# A nanobody against a DUF177 domain-containing protein

A helical glutamine, surrounded by residues from two nanobody loops, marks the binding site on this DUF177 domain-containing protein from Verrucomicrobiota. All structures and effects described here came from computer prediction, and none was confirmed by experiment.

Target: MKLNELKTILRSHPSAYPRFILPDGDQVAAHFHITEVGHVTKRFIDCGGTLHDKADTCLLGTYVADDVEHRLDAGTFAKILDLGAQVLPHDDLDVEVEYDCCVVAQYPVTTARVAGEQIELQLGEKHTDCLAKEKCGIDGEGCGSGETAETAAAPSCC

Starting nanobody: QVQLQESGGGLVQSGGSLRLSCAASRNIVGKALMGWYRQAPGNQRELVASIGAYDKTDYVDSVKGRFTISRDIAENTVYLQMNSLNPEDTAVYYCKGQWLDRGYLNEYWGKGTQVTVSS

Backbone model:
């Protein structure tokens, strides 16, 4: 999901409450804060020797504190995103969320759905892969190691 | 609470210049995204210019090359130098400051100063 798309949905429903849905269907606590709006650029050489130097994202830092009554409405969220103009080159960037649950992880925002008084922001998973499969002679049918082991009763890290 | 106080508005002939000032009651000008907005009668309030981190500035296209936003962190003041004014620049000009503090958005507006450009 692009930052401009996210801003548009938030501004269209300013009294709604955004909620992040983790890939496993659990939710980030309702009293989360957006504490950072960052520009992340990745430069790398892939396994085929090709240079990649313009993988740009908007990374949203989150934090959950003990102010359990706090709620972030969509109008305020959009204003926080607008502060990102100071460091972001443009709004045509993929949005990712950084969340600390057992480990710090980064999640792409995949879709947004307005559901009553909430905006459900679905977080996806990132997977490692070989970007030069044609040069390596590998035709991957999906992620190389994206499977999670499900255990019944796994506790919430957060 | 933060108070923002604009000054320097007034009546000026077309082609003239004005310098607006915005004084903040607390030391925020160095950390906030500071902006000038304007509102003509019957129109919505619109961004004119902003200055933020690393002195990054933005301008609406209609004022590029004519207006310059700047700040003096030591005096806790933001300026808008307005040159080559035309009657379409007539509006109430508002100062705004925005910043995050521990995940809470702070947003404050000044009361505005009138700028009138006669033809």
């Amino acid at each position: 999901m692009k930052l401009n798309e996210l801003k548009t949905i938030l501004r269209s429903h300013p009294s709604a409450y955004p909620r992040f849905i983790l890939p496993d269907g659990d939710q980030v606590a309702a009293h989360f804060h957006i504490t950072e709006v960052g520009h992340v650029t990745k430069r790398f050489i892939d396994c085929g020797g090709t240079l990649h130097d313009k993988a740009d994202t908007c990374l949203l830092g989150t934090y959950v504190a003990d102010d359990v009554e706090h709620r972030l409405d969509a109008g305020t969220f959009a204003k926080i995103l607008d502060l990102g103009a100071q460091v972001l080159p443009h709004d045509d960037l993929d949005v990712e969320v950084e969340y600390d649950c057992c480990v710090v992880a980064q999640y792409p925002v995949t879709t947004a759905r307005v559901a009553g008084e909430q905006i459900e922001l679905q977080l996806g998973e990132k997977h490692t892969d070989c970007l030069a499969k044609e040069k390596c002679g590998i035709d991957g049918e999906g992620c190389g190691s994206g499977e999670t082991a499900e255990t019944a009763a796994a506790p919430s890290c957060c | 609470q933060v108070q923002l106080q604009e000054s320097g508005g007034g009546l000026v002939q077309s082609g003239g210049s004005l310098r607006l000032s915005c004084a903040a009651s607390r030391n925020i000008v160095g950390k906030a995204l500071m902006g000038w907005y304007r509102q003509a009668p019957g129109n919505q309030r619109e961004l004119v210019a902003s200055i933020g981190a690393y002195d990054k500035t933005d301008y609406v296209d209609s004022v590029k090359g004519r207006f310059t936003i700047s700040r003096d962190i030591a005096e806790n003041t933001v300026y808008l130098q307005m040159n080559s004014l035309n009657p379409e620049d007539t509006a109430v000009y508002y100062c705004k400051g925005q910043w995050l503090d521990r995940g809470y958005l702070n947003e404050y507006w000044g009361k505005g100063t009138q700028v009138t450009v006669s033809s």

Residues are numbered sequentially along each chain, without an antibody numbering scheme. The glutamine, target Gln86, lay against nanobody Leu33 in CDR1 and Ala53 and Lys56 in CDR2. CDR3 covered the target's helical Thr76, Lys79 and Ile80, strand residues His33 and Thr35, and loop residue Asp67. Each mutant was made from the current lead, initially the starting nanobody, and compared with it.

## CDR1 and the middle of CDR3

Leu33Pro/Arg102Met replaced a leucine packed against target Leu83 and Gln86, and a CDR3 arginine that grazed target His33. The calculation strongly disfavored the pair and found no reliable binding pose. Proline may have distorted the backbone, but the two effects could not be separated.

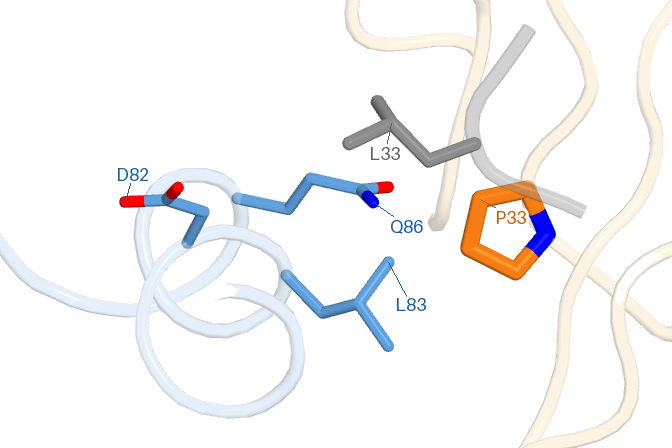
Leu33Pro near target Asp82, Leu83 and Gln86, with the old side chain gray, the new one orange and target residues blue. In every panel, a dashed line is a polar contact in that particular model; the text goes by what most predictions agree on, which may be fewer bonds.

Gly103Leu added a side chain where CDR3 had offered only a backbone hydrogen bond to target His33. Predicted affinity increased, and this mutant became the current lead. The leucine kept that bond and packed on target His33 and Tyr63, probably covering aromatic surface that glycine left bare. Nanobody Gln98 also gained a hydrogen bond to the backbone of target Lys79.

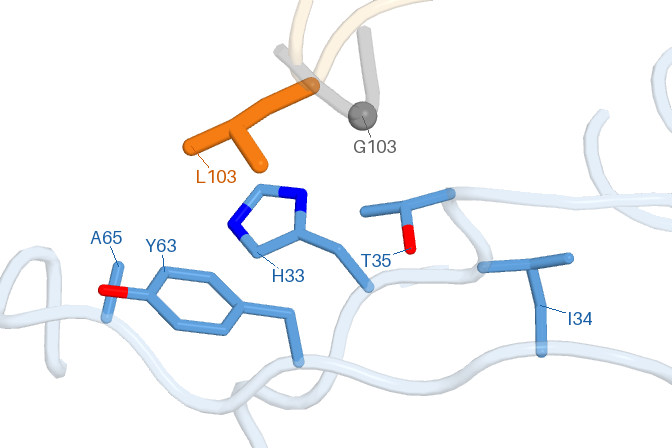
Gly103Leu beside target His33, Thr35 and Tyr63.

Asp101Ser altered a CDR3 residue with no persistent target contact. Predicted affinity decreased. Serine also stayed clear of the target, so the contacts offered no explanation.

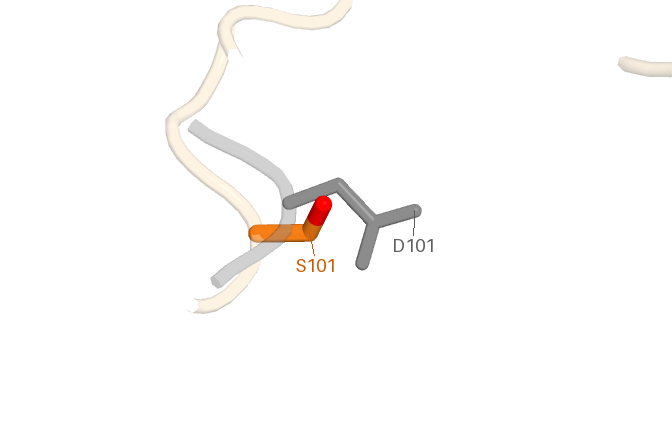
Asp101Ser, with no target residue near enough to draw.

Leu33His/Arg102Leu changed the leucine on target Leu83 and Gln86, along with an arginine now brushing target Thr35 and Tyr63. Predicted affinity fell sharply. The new histidine kept the same partners and Leu102 skimmed Thr35, but target Lys79 lost its hydrogen bond from Gln98 and its packing with Glu107. A polar ring may suit Leu83 poorly, although neither substitution was tested alone.

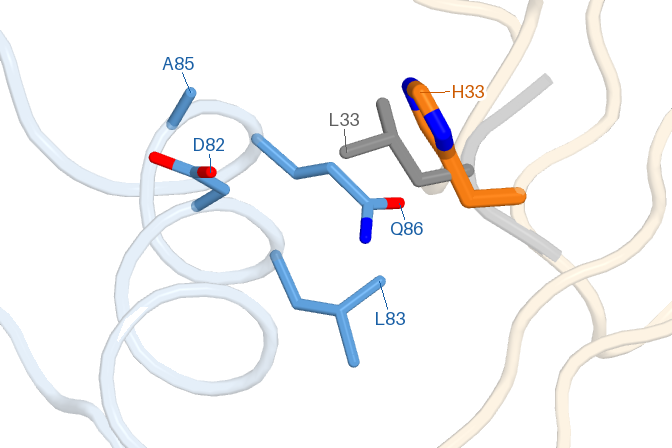
Leu33His beside target Leu83 and Gln86.

## CDR2 around target Gln86

Gly52Ser enlarged a residue that made only glancing contact with target Gln86. The calculation disfavored it. Serine packed on the glutamine, but neighboring Ala53 lost its backbone hydrogen bond to that residue. Even a small side chain seemed to disturb the close approach that glycine allowed.

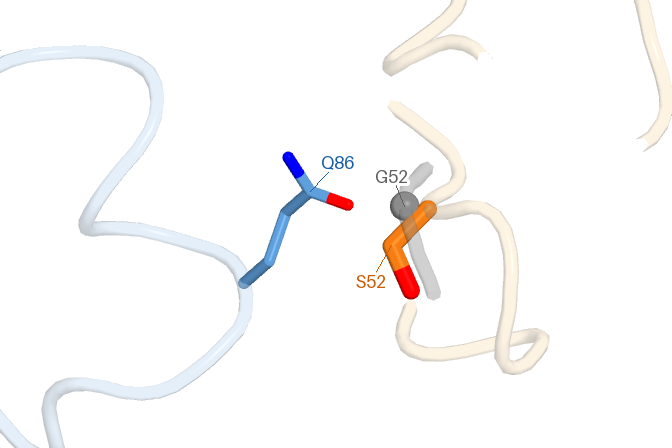
Gly52Ser next to target Gln86.

Ala53His changed the residue whose backbone made that bond to target Gln86. Predicted affinity was essentially unchanged, and the current lead was retained. Histidine preserved the bond, consistent with an interaction that depends little on the side chain.

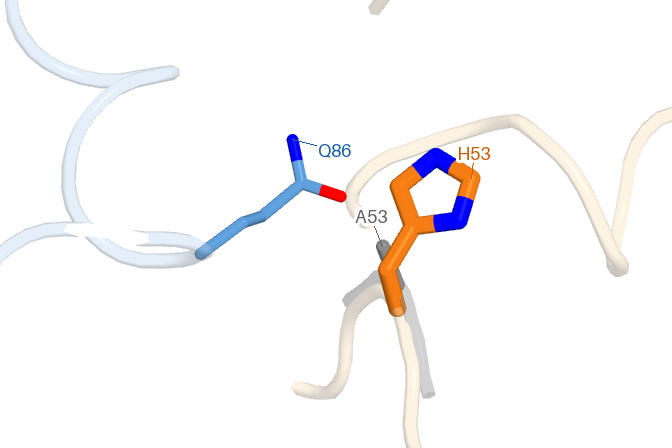
Ala53His next to target Gln86.

## CDR3 across the helix and strands

Tyr104His/Leu105Arg replaced a tyrosine that packed on target His33 and hydrogen-bonded to Asp67, and a leucine resting on target Thr76, Lys79 and Ile80. The pair was heavily disfavored by the calculation, which could not place the nanobody with confidence. Arginine would bring positive charge to a largely nonpolar patch beside a lysine, and histidine might fall short of Asp67. Either could have contributed.

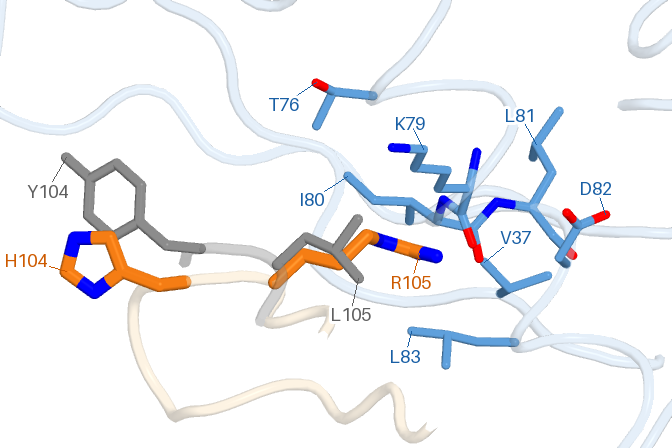
Leu105Arg and Tyr104His laid onto the earlier design's pose, with target Thr76, Lys79 and Ile80 among the residues drawn.

Gly30Ser/Gln98Leu combined a CDR1 position lacking stable contacts with the CDR3 glutamine that bonded to the backbone of target Lys79 and packed on Leu83. The calculation favored this mutant, and both substitutions entered the current lead. Ser30 remained off the target, while Leu98 packed on Lys79 and Leu83. Nonpolar contact with the lysine's hydrocarbon stem plausibly outweighed the lost bond, though a contribution from Ser30 was not excluded.

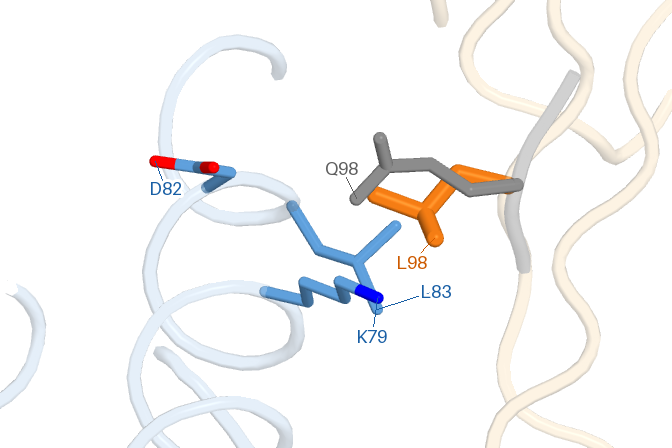
Gln98Leu among target Lys79, Asp82 and Leu83.

Leu103Gly/Tyr104Gly/Leu105Val trimmed consecutive residues that touched, respectively, target His33 and Tyr63, His33 and Asp67, and the helix at Thr76, Lys79 and Ile80. A large decrease in predicted affinity followed. Valine kept its helical partners, but neither glycine held a contact, and nanobody Leu100 came away from target Thr35 and Ile80. The loop had probably lost both contact surface and rigidity.

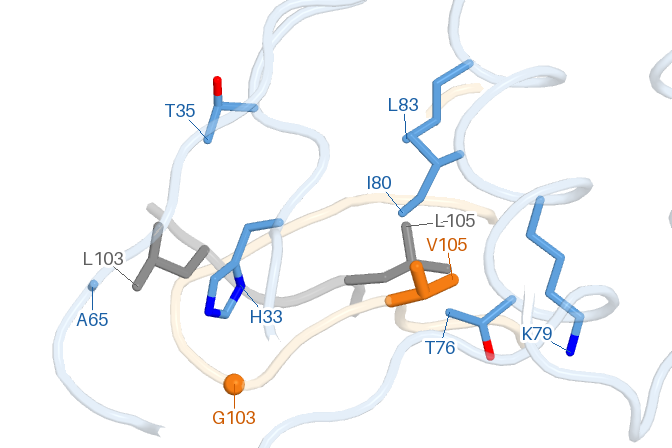
Leu105Val and Leu103Gly, with target His33, Thr35, Lys79 and Ile80.

Leu98Asn put an amide of similar size in place of the leucine on target Lys79 and Leu83. Predicted affinity declined. Asparagine only grazed Leu83, supporting the inference that nonpolar packing at this position had contributed to the earlier gain.

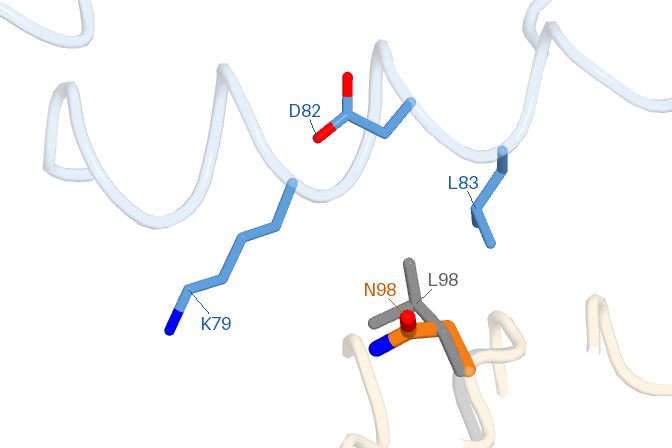
Leu98Asn near target Lys79 and Leu83.

Glu107Tyr replaced the CDR3 glutamate that packed against target Lys79 and formed a salt bridge with it. The calculation disfavored this by a wide margin. Tyrosine still packed on the lysine, and new contacts appeared from Lys56 to the backbone of target Leu88 and from Leu98 to target Asp82. These apparently could not make up for the missing charge pair.

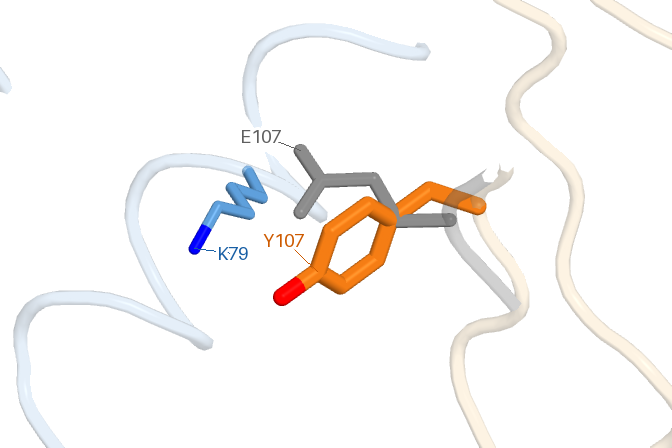
Glu107Tyr facing target Lys79.

## The flanking loops and the CDR3 leucines

Ile28Leu/Lys56Arg/Leu103Gly altered a CDR1 residue without lasting contacts, the lysine that packed on target Gln86 and bonded to the Ala85 backbone, and the leucine on target His33 and Tyr63. Predicted affinity dropped steeply. Leu28 stayed off the target, whereas Arg56 packed on target Ala85, Pro89 and His90, bonded to the Leu88 backbone and formed a salt bridge with Asp91. However, Gly103 lost its contacts, Leu100 left target Thr35 and Ile80, and Leu33 shifted off Gln86. Losing Leu103 probably contributed, and the arginine's own effect remained unknown.

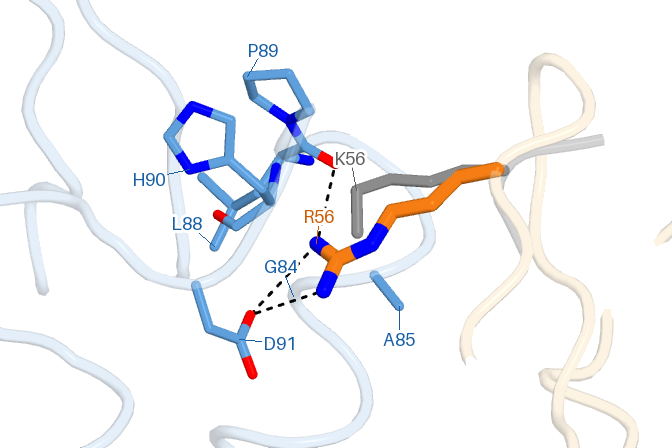
Lys56Arg near target Ala85, Leu88 and Asp91, with the old binder laid onto the new pose.

Leu98Asp/Leu105Met/Glu107Gly changed the residues surrounding target Lys79: the leucine also touching Leu83, the leucine also touching Thr76 and Ile80, and the salt-bridging glutamate. This combination was strongly disfavored by the calculation. Methionine kept the old contacts and reached Leu83, but Asp98 scarcely met that residue, Gly107 held no contact, and Leu103 left target Tyr63. The losses at 98 and 107 echoed the single mutants and could account for the result without implicating methionine.

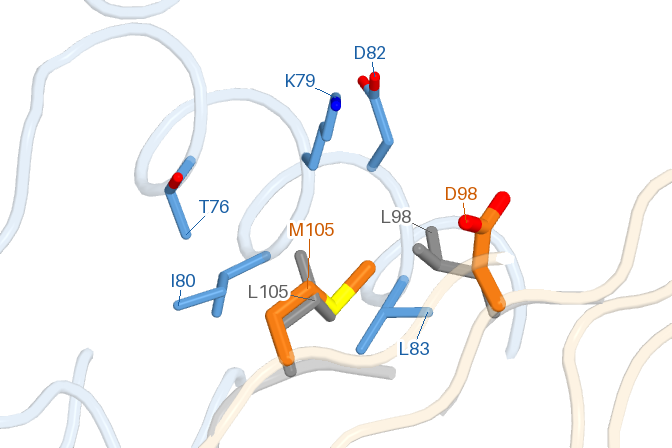
Leu105Met and Leu98Asp beside target Lys79, Ile80 and Leu83.

Leu105Val, now alone, shortened the side chain on target Thr76, Lys79 and Ile80. Predicted affinity decreased. Valine reached the same residues, yet Leu100 lost target Ile80 and Leu103 lost target Tyr63. The longer leucine may have helped seat the rest of the loop.

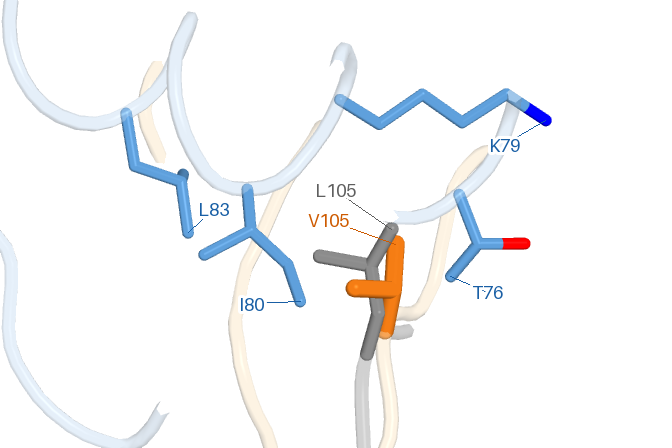
Leu105Val against target Thr76, Lys79 and Ile80.

Leu98Val/Leu103Thr/Tyr104Phe shortened the leucines on target Lys79 and Leu83 and on target His33 and Tyr63, and removed the hydroxyl from the tyrosine bonded to target Asp67. The result was a marked fall in predicted affinity. Val98 retained only Leu83, Thr103 packed on His33 without the backbone bond, and Phe104 had no stable partner. Reduced reach and lost hydrogen bonds probably both played a part.

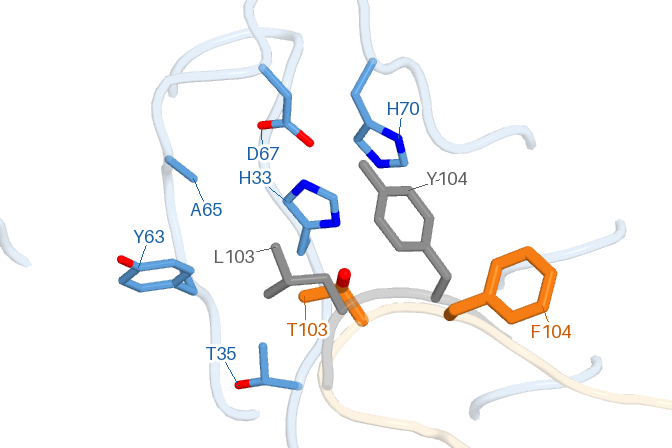
Leu103Thr and Tyr104Phe near target His33, Tyr63 and Asp67.

## CDR2 together with CDR3

Tyr54Gly/Asp58Asn/Arg102Gly replaced a CDR2 tyrosine with no consistent contact, an aspartate just touching target Ala85, and the arginine skimming target Thr35. Predicted affinity rose, and all three substitutions passed into the current lead. Neither glycine engaged the target, but Asn58 hydrogen-bonded to the Ala85 backbone, and Lys56 gained a bond to the backbone of target Leu88. Unlike aspartate, asparagine can donate a hydrogen bond to a carbonyl, which offered a plausible explanation, although its effect was not isolated.

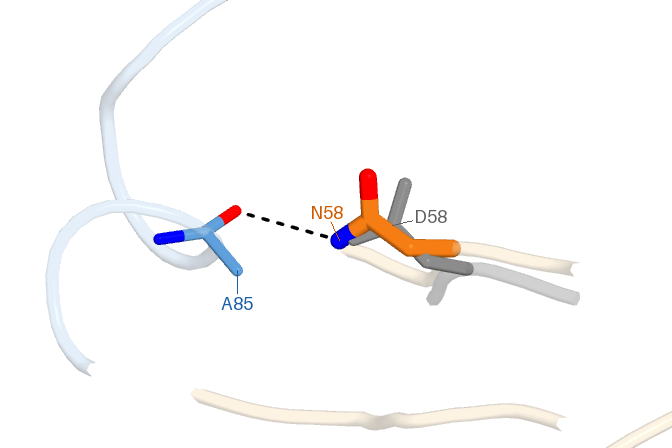
Asp58Asn beside target Ala85.

Gly52Tyr/Leu98Ile/Leu100Val changed the glycine bordering target Gln86, the leucine on target Lys79 and Leu83, and the leucine spanning target Thr35, Ile80 and Leu83. The calculation weighed heavily against it. Tyr52 bonded to the backbone of target Asp82 and packed on Leu83, Ala85 and Gln86, but Leu33 and Ala53 lost their hold on Gln86. Ile98 kept only Lys79, and Val100 merely brushed Leu83. Crowding at 52 and poorer CDR3 packing may have acted together.

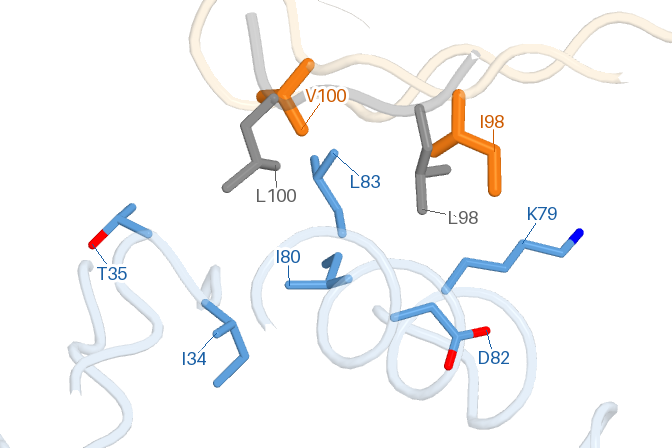
Leu98Ile and Leu100Val near target Thr35, Lys79, Ile80 and Leu83.

## The complete interface

The best design carried Gly30Ser/Tyr54Gly/Asp58Asn/Gln98Leu/Arg102Gly/Gly103Leu. Its predicted affinity was far above that of the starting nanobody, and its interface was modelled with confidence.

Final nanobody: QVQLQESGGGLVQSGGSLRLSCAASRNIVSKALMGWYRQAPGNQRELVASIGAGDKTNYVDSVKGRFTISRDIAENTVYLQMNSLNPEDTAVYYCKGLWLDGLYLNEYWGKGTQVTVSS

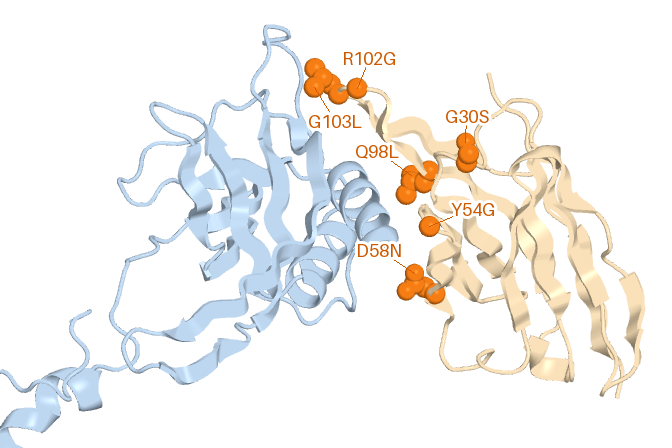
The final complex, with the target pale blue, the nanobody pale orange and side chains that differ from the start shown as orange spheres.

The predictions favored a nonpolar CDR3 surface, with leucines at 98, 100 and 105 covering target Thr76, Lys79, Ile80 and Leu83, and another at 103 on target His33 and Tyr63. Single substitutions supported the leucines at 98, 103 and 105. Polar partners completed this surface: Glu107 paired with target Lys79, and Tyr104, changed only in combinations, bonded to target Asp67.

Around target Gln86, the favored arrangement had Leu33 for packing, glycine at 52 leaving room for the backbone bond from residue 53, and hydrogen-bond donors at 56 and 58 facing the backbone of target Ala85 and Leu88. The predictions argued against shorter or polar replacements for the CDR3 leucines, loss of the acid at 107, a side chain at 52, and serine in place of Asp101. New contacts were generally not favored when they came at the expense of established ones.